# Reading a charged, aromatic strand surface: notes on a designed minibinder

The surface to be covered is mostly the face of a β-sheet, and it mixes two characters. Arginines make much of it positive, with a glutamate among them, while tryptophan, tyrosine and leucine offer flat or greasy patches. The target is a DUF1579 domain-containing protein from Myxococcia, and the binder is a 93-residue minibinder. Everything here, structures and outcomes alike, is computed; no experiment has yet tested any of it.

Target sequence: MCLTLSGTLNWNDGQQRTFDQIIFSAQGQPVRTRASLMDCYPEEIVDRISFDYKWEENGPTYTVQLRRNGGEFSGSSHTSAGPTNEDIRCRLYRRTDQEILLLGRWIDGKDHFEWRAIIAID

Starting binder sequence: MSSEEDSLEVKVFADFREGTLTVRIDGKLYILRFDPREADDPEVYRAALEEVVELVAAFRNVEFRVINFQDSEAARRRLRVLRRIAEELLRRR

The two are predicted to dock like this:
Amino acid sequence: MCLTLSGTLNWNDGQQRTFDQIIFSAQGQPVRTRASLMDCYPEEIVDRISFDYKWEENGPTYTVQLRRNGGEFSGSSHTSAGPTNEDIRCRLYRRTDQEILLLGRWIDGKDHFEWRAIIAID
Amino acid sequence: MSSEEDSLEVKVFADFREGTLTVRIDGKLYILRFDPREADDPEVYRAALEEVVELVAAFRNVEFRVINFQDSEAARRRLRVLRRIAEELLRRR
């Protein structure tokens, strides 16, 4: 099993969502413990990020999948109906000993957002 | 850090509920804290922003971009104050 974490997702238009499942991968494998993520340098070792969220309670689940590309992560989202064509980018930071921050740009068609995710590592 | 001959963009992400300014300079992150109960007092931001201005003192062209993740009238008002102070400090350096 992999380490599954929850957190809060914000965009700079004031929208906020929660998610209950984010997965960090290192060396192509999901990280399995808090220690193997936070006792290392997560900013350096994480190579993939995946999380699910819902925009509407009765709507589809969006799966965001990001891969490291140099100093940033980039990717898109999809639902069961297929890809969304969003362009999602971020950098990963250890904000505290118990928090990871994702901070970047989220492009949906003509709309450009700054976005963040704060993930508490309990 | 960008080269000292180029324009430097500094993004300041404000969270007035949490009482933080998260400052990103060339991919590096600096977190400056303030008492969220004092978020309407401009002096609260001035001290934090003076630190940022010192970090970028070697650059001739610095552009502050202030972003917040809350959509309220109070947050927008505080954002305008924060932006004005940042611009003032850049002019005086």

In the starting model, binder strand 1 places Lys11, Phe13 and Asp15 near the target's Leu103, Arg105, Glu114 and Arg116. Strand 3 lays Leu29 and Ile31 against the target's Tyr93 and Arg95. Strand 4 brings Arg65 and Ile67 to Glu114, and the loop after it holds Phe69 among the target's Asn10, Trp11, Asn12, Trp115 and Arg116. Each step below tests one or two replacements against the best design so far, called the template.

## Strand 1 and the loop aromatic

Step 1 puts valine in place of Phe13, a strand 1 residue that packs against the target's Leu103 and Glu114. The modelled interaction gets weaker, and the template stays as it is. Val13 still reaches Leu103 but no longer Glu114, and elsewhere Asp15 loses its salt bridge with the target's Arg116. A likely reason is size: valine covers less surface than phenylalanine.

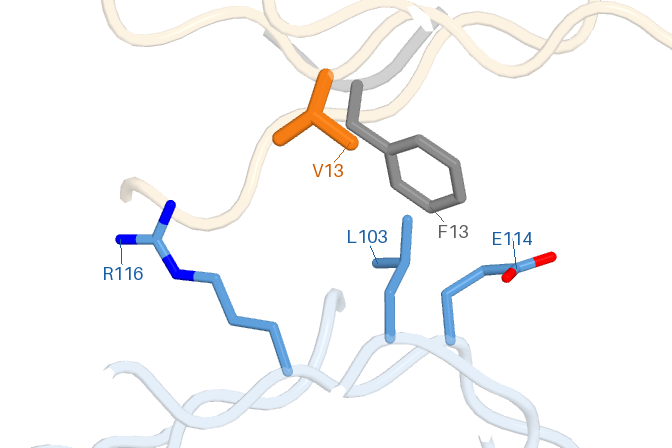
Valine in place of binder Phe13, with target Leu103, Glu114 and Arg116; the old side chain is gray, the new one orange and the target's residues blue. Only one of the repeated predictions is pictured each time, with dashes for its possible hydrogen bonds; a bond that most other predictions lack is treated as absent in the text.

Step 2 puts proline in place of Asp15, whose side chain forms a salt bridge with the target's Arg116. The replacement is predicted to be strongly deleterious, so the template is kept. The model settles on no reliable placement, and new contacts cannot be read. Proline has no charge to offer Arg116, which may contribute, though that alone need not explain so large a drop.

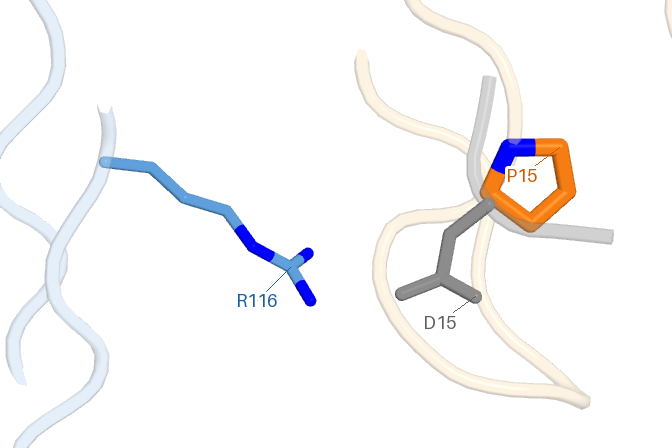
Proline in place of binder Asp15, with target Arg116.

Step 3 moves to the loop, with isoleucine in place of Phe69. The phenylalanine packs against five target residues: Asn10, Trp11, Asn12, Trp115 and Arg116. The calculation strongly disfavors the change, and the template stands. Again the pose is too uncertain to interpret. Isoleucine is greasy but smaller and has no aromatic ring, a plausible handicap beside two tryptophans.

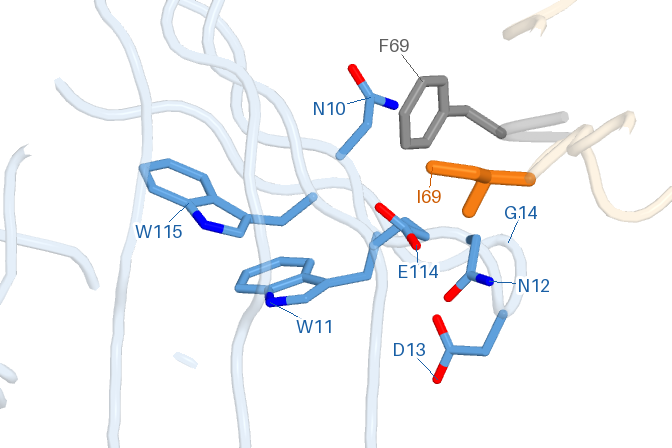
Isoleucine in place of binder Phe69, laid onto the earlier design's pose, with target Asn10, Trp11, Asn12, Asp13, Gly14, Glu114 and Trp115.

## Strand 3 beside the loop

Step 4 combines two replacements: tryptophan for Leu29, which packs on the target's Tyr93 from strand 3, and methionine for Phe69, with its broad contacts around Trp11 and Trp115. The pair ranks far worse, and the template does not change. No trustworthy pose emerges. Methionine gives up the aromatic ring, which may matter, but the step cannot divide the blame between the two positions.

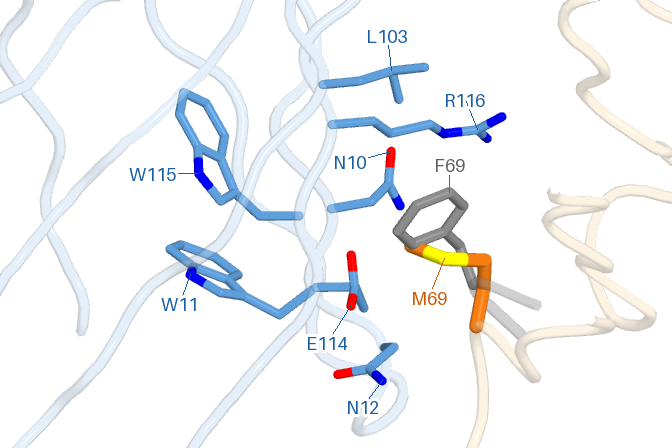
Methionine in place of binder Phe69, with target Asn10, Trp11, Asn12, Leu103, Glu114, Trp115 and Arg116.

Step 5 places alanine at both Lys11 and Ile31. Lys11 forms a salt bridge with the target's Glu114, although it also sits near the like-charged Arg105; Ile31 packs on Arg95. Together the replacements are predicted to weaken binding greatly, and the template carries on unaltered. The binder's placement is unclear. Alanine removes a charge at one site and greasy bulk at the other, and either loss could be responsible.

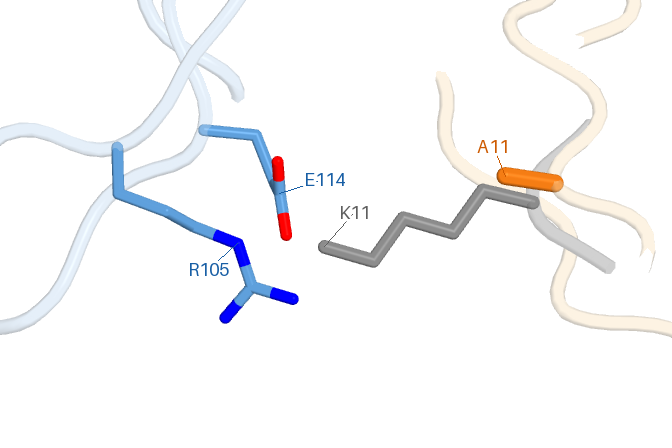
Alanine in place of binder Lys11, with target Arg105 and Glu114.

Step 6 isolates position 31, with glutamine in place of the isoleucine that rests on the target's Arg95. The variant ranks worse, leaving the template in force. Gln31 keeps its contact with Arg95, while Phe13 loses Glu114 and Arg24 gains Tyr93. Perhaps the polar side chain suits this packing position less well than a greasy one.

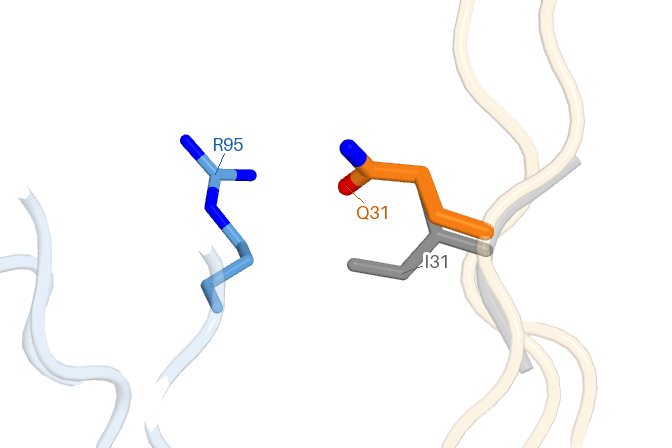
Glutamine in place of binder Ile31, with target Arg95.

## Strand 4 and its acidic partner

Step 7 puts leucine in place of Arg65, which forms a salt bridge with the target's Glu114. This is disfavored by the calculation, and the template holds. Leu65 finds no lasting contact with the target, and nearby Ile67 loses its packing on Asn12. Uncharged leucine cannot pair with the glutamate, the probable cost here.

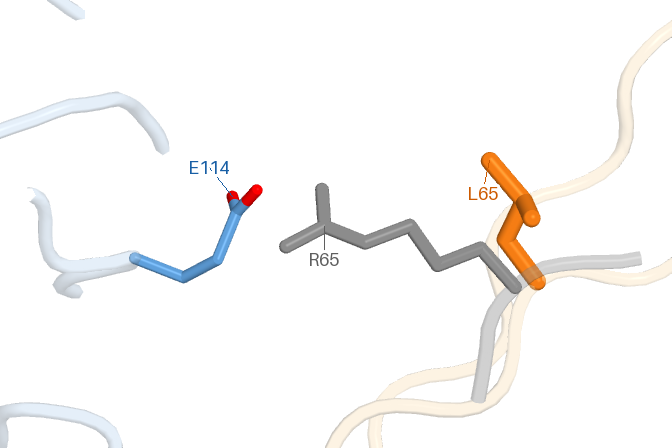
Leucine in place of binder Arg65, with target Glu114.

Step 8 swaps Arg65 for lysine and Phe69 for histidine. The first residue pairs with the target's Glu114; the second packs across the Trp11 and Trp115 region. The modelled interaction becomes much weaker, and the template remains. The pose is unresolved. Lysine preserves the positive charge, whereas histidine is smaller and more polar than phenylalanine, so suspicion leans toward position 69 without being proved.

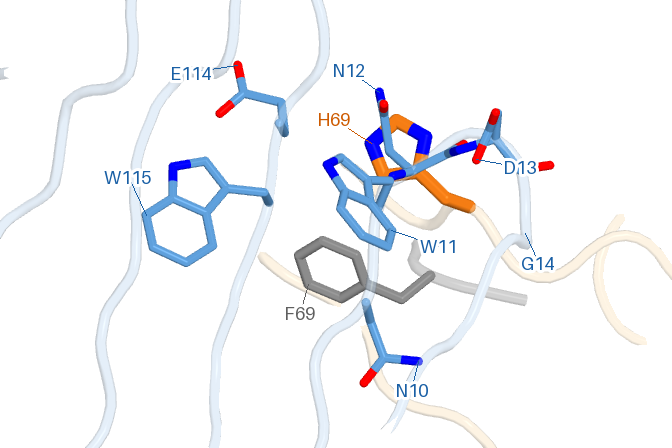
Histidine in place of binder Phe69, laid onto the earlier design's pose, with target Asn10, Trp11, Asn12, Asp13, Gly14, Glu114 and Trp115.

Step 9 pairs glutamate for Asp15, the partner of the target's Arg116, with leucine for Phe69, which packs on that arginine and on the tryptophans. The prediction is strongly deleterious, and the template is retained. The contacts cannot be read with confidence. Glutamate keeps the negative charge while leucine lacks the ring; that makes position 69 a reasonable suspect, but not an isolated one.

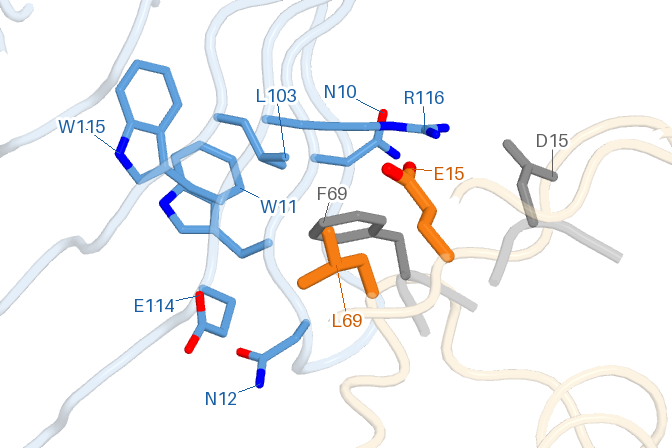
Leucine in place of binder Phe69 and glutamate in place of Asp15, laid onto the earlier design's pose, with target Asn10, Trp11, Asn12, Leu103, Glu114, Trp115 and Arg116.

## The loop edge and the neighboring strands

Step 10 puts serine in place of Asp71, a loop residue that makes only slight contact with the target's Asp13 and Gly14. The replacement is predicted to be neutral, and the template is not replaced. Ser71 makes the same slight contact, consistent with a position that contributes little here.

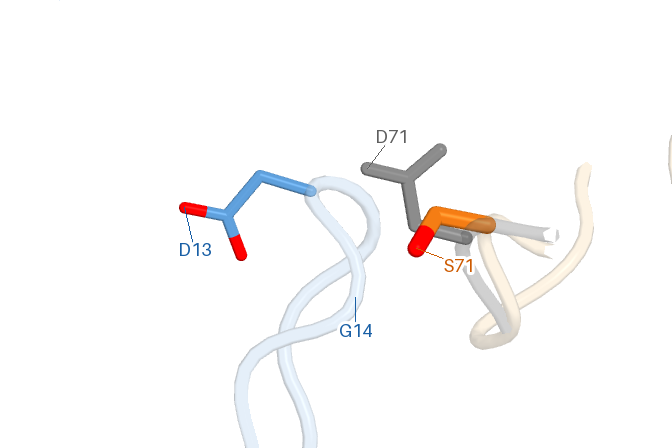
Serine in place of binder Asp71, with target Asp13 and Gly14.

Step 11 returns to strand 3, with valine in place of Leu29, which packs on the target's Tyr93. The two designs rank about level, and the template stays. Val29 also packs on Tyr93. Both side chains are greasy, and the small loss of size appears tolerable.

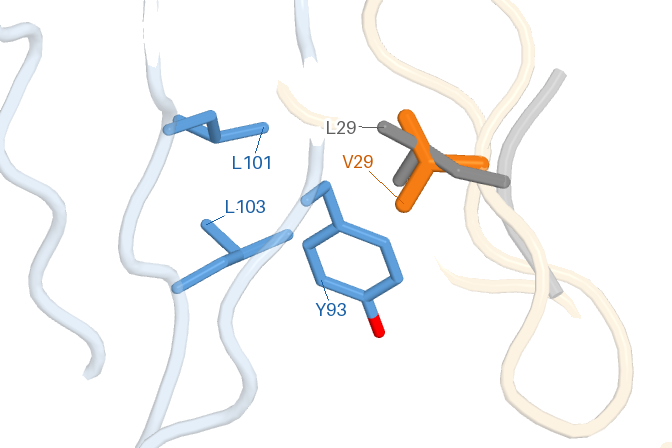
Valine in place of binder Leu29, with target Tyr93, Leu101 and Leu103.

Step 12 puts aspartate in place of Thr22, a strand 2 residue that only grazes the target's Leu101 and Leu103. This replacement is predicted to strengthen binding, and the variant becomes the new template. Asp22 forms a salt bridge with the target's Arg95 and packs on Leu101. Thr20 gains a hydrogen bond to Arg95, and Leu29 now packs there too. The likely benefit is a negative charge supplied to a positive partner.

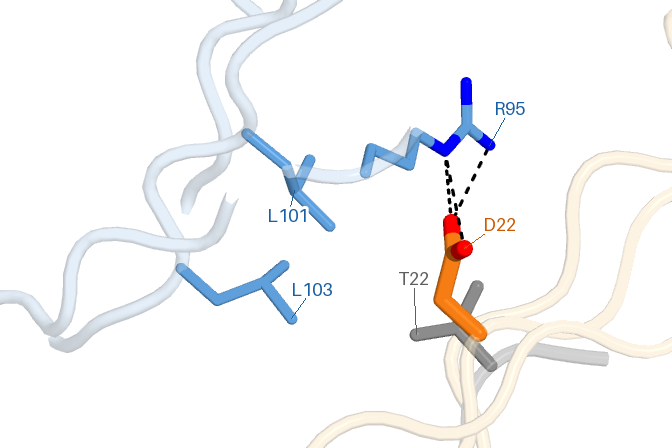
Aspartate in place of binder Thr22, with target Arg95, Leu101 and Leu103.

Step 13, built on that template, puts aspartate in place of Phe13 and tyrosine in place of Phe69. Phe13 packs on the target's Leu103 and Glu114; Phe69 spans Asn10 to Asn12, Trp115 and Arg116. The double change ranks far worse, and the Asp22 template is kept. No dependable pose is available. Aspartate would bring a negative charge near Glu114, a possible problem, but tyrosine's share is unknown.

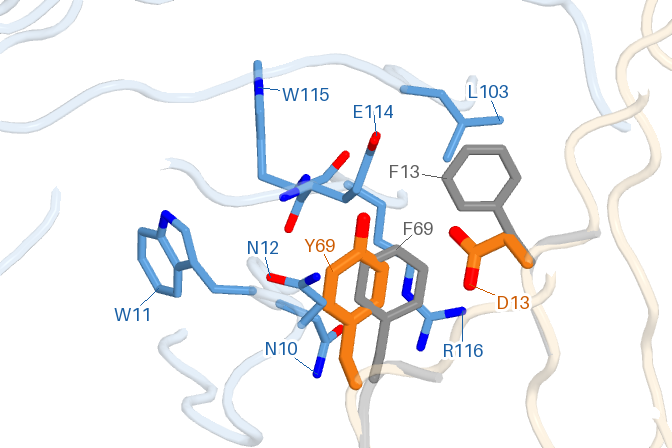
Tyrosine in place of binder Phe69 and aspartate in place of Phe13, laid onto the earlier design's pose, with target Asn10, Trp11, Asn12, Leu103, Glu114, Trp115 and Arg116.

## Strand 2 and the loop edge together

Step 14 replaces Arg24 with alanine and Asp71 with asparagine. Arg24 packs on the target's Tyr93, and its side chain hydrogen-bonds to the backbone of Leu103; Asp71 lightly touches Asp13 and Gly14. The calculation strongly favors the pair, which becomes the template. Ala24 still packs on Tyr93, and Asn71 packs on Gly14. Lys11 gains Leu103, and Phe13 gains Leu101 and Arg116, while Asp15 loses its salt bridge with Arg116. Removing a positive charge from an arginine-rich surface may help, but the two replacements are not separated.

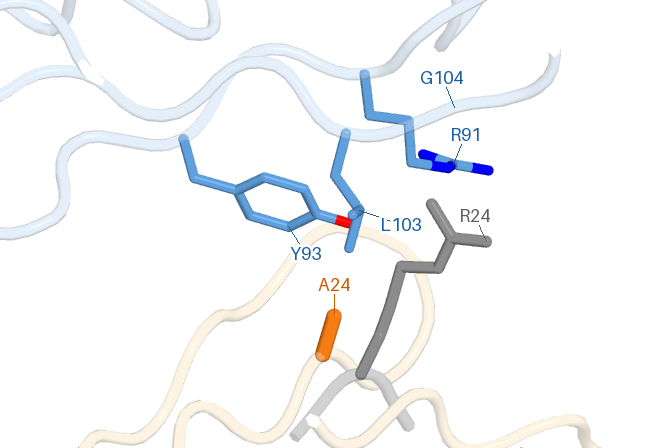
Alanine in place of binder Arg24, with target Arg91, Tyr93, Leu103 and Gly104.

Step 15 puts leucine in place of Arg65 and glycine in place of Asn68. Arg65 pairs with the target's Glu114 while lying near Arg105; Asn68 lightly touches Trp11 and Asn12. The modelled interaction weakens, and the template from step 14 continues. Leu65 has no steady contact, and Gly68 touches the same two residues as before. Asp15 and Glu18 gain salt bridges with Arg116 and Arg95, yet Phe13 loses Leu101 and Arg116. The missing charge opposite Glu114 fits the result, as in step 7, though glycine may contribute.

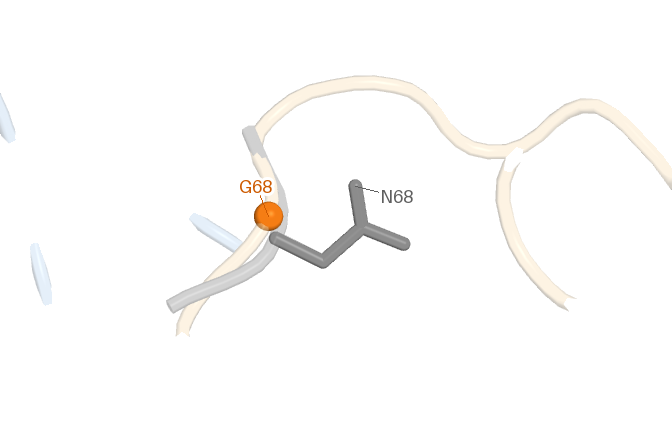
Glycine in place of binder Asn68, with no target residue close enough to be drawn.

## Strands 3 and 4 and the loop aromatic

Step 16 puts phenylalanine in place of Leu29, which now packs on the target's Tyr93, Arg95 and Leu101. The variant is predicted to be highly deleterious, and the template persists. Phe29 touches the same three residues, so the contacts do not explain the drop.

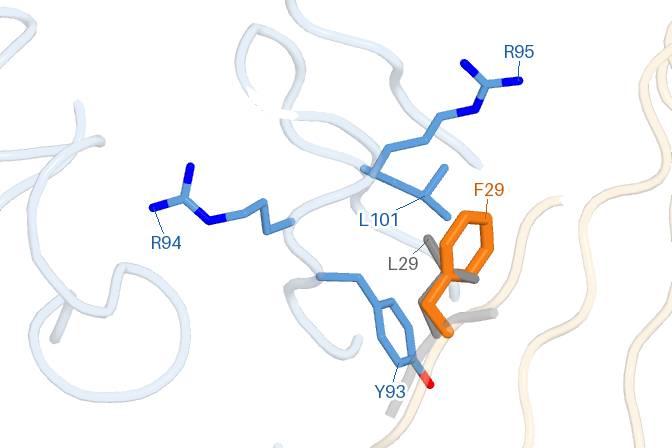
Phenylalanine in place of binder Leu29, with target Tyr93, Arg94, Arg95 and Leu101.

Step 17 replaces Arg60, which has no steady target contact, with lysine, and Ile67, which packs on the target's Glu114, with valine. Together they rank worse, and the template is unchanged. Lys60 remains without a steady contact and Val67 still packs on Glu114, but Lys11 loses Leu103. Valine's smaller size may matter; the pairing leaves this unsettled.

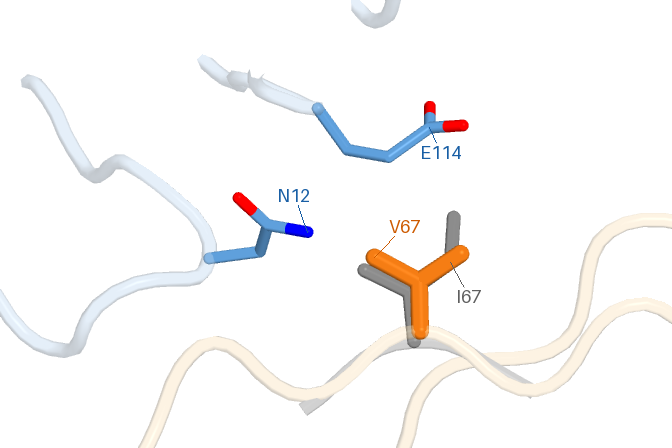
Valine in place of binder Ile67, with target Asn12 and Glu114.

Step 18 introduces tryptophan at both Ile31 and Phe69. Ile31 packs on the target's Arg95; Phe69 now reaches Leu103 and Glu114 as well as Asn10, Trp11, Asn12, Trp115 and Arg116. The combination is predicted to weaken binding, and the template survives. Trp31 adds Thr96, and Trp69 keeps all its predecessor's contacts, while Phe13 loses Leu101 and Arg116. Extra bulk may disturb the neighboring packing, but neither tryptophan can be singled out.

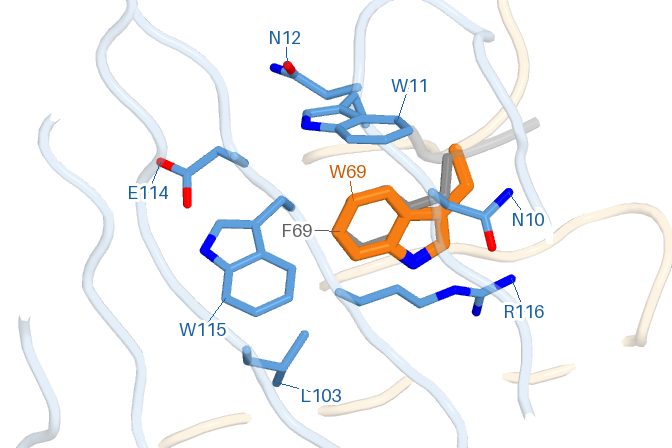
Tryptophan in place of binder Phe69, with target Asn10, Trp11, Asn12, Leu103, Glu114, Trp115 and Arg116.

## The whole interface

The best-ranked design is the one from step 14. It carries Asp22, Ala24 and Asn71, and is predicted to be far better than the start.

Final binder sequence: MSSEEDSLEVKVFADFREGTLDVAIDGKLYILRFDPREADDPEVYRAALEEVVELVAAFRNVEFRVINFQNSEAARRRLRVLRRIAEELLRRR

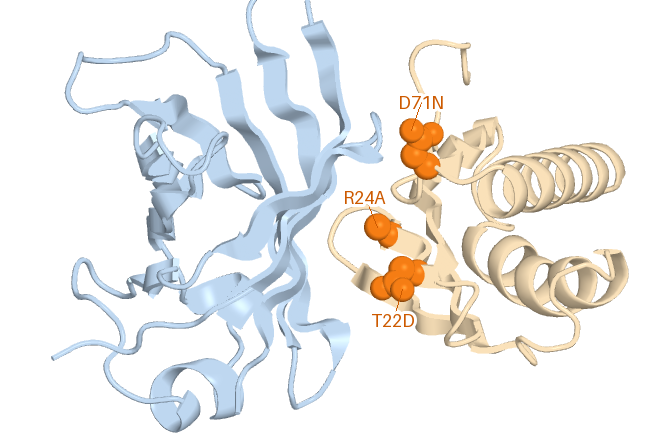
The whole final complex, with the target pale blue, the binder pale orange and the side chains that differ from the start shown as orange spheres.

## What this target wants from a binder

The predictions favor phenylalanine at binder position 69, set among the target's Trp11, Trp115 and their neighbors. Isoleucine alone costs a great deal there; the other substitutes all fail in company, so their own effects remain uncertain. Phenylalanine is also favored at position 13, where valine alone does worse.

Charges need to match their partners. Arg65 opposite the target's Glu114 is well supported, since leucine loses ground alone and again beside another change. Asp22 opposite Arg95 is the clearest single gain. Lys11 also pairs with Glu114, but its only test is shared with Ile31. Asp15 should not become proline, yet its salt bridge with Arg116 is absent from the best model, so that contact seems dispensable.

On strand 3, position 29 accepts leucine or valine but not phenylalanine, and position 31 favors isoleucine over glutamine. Ile67 is best kept, on weaker evidence. Ala24 and Asn71 are favored as a pair, with their separate shares unknown. The things to avoid are uncharged side chains opposite Glu114, loss of the ring at position 69, and the assumption that more bulk or an unchanged set of contacts guarantees a better prediction.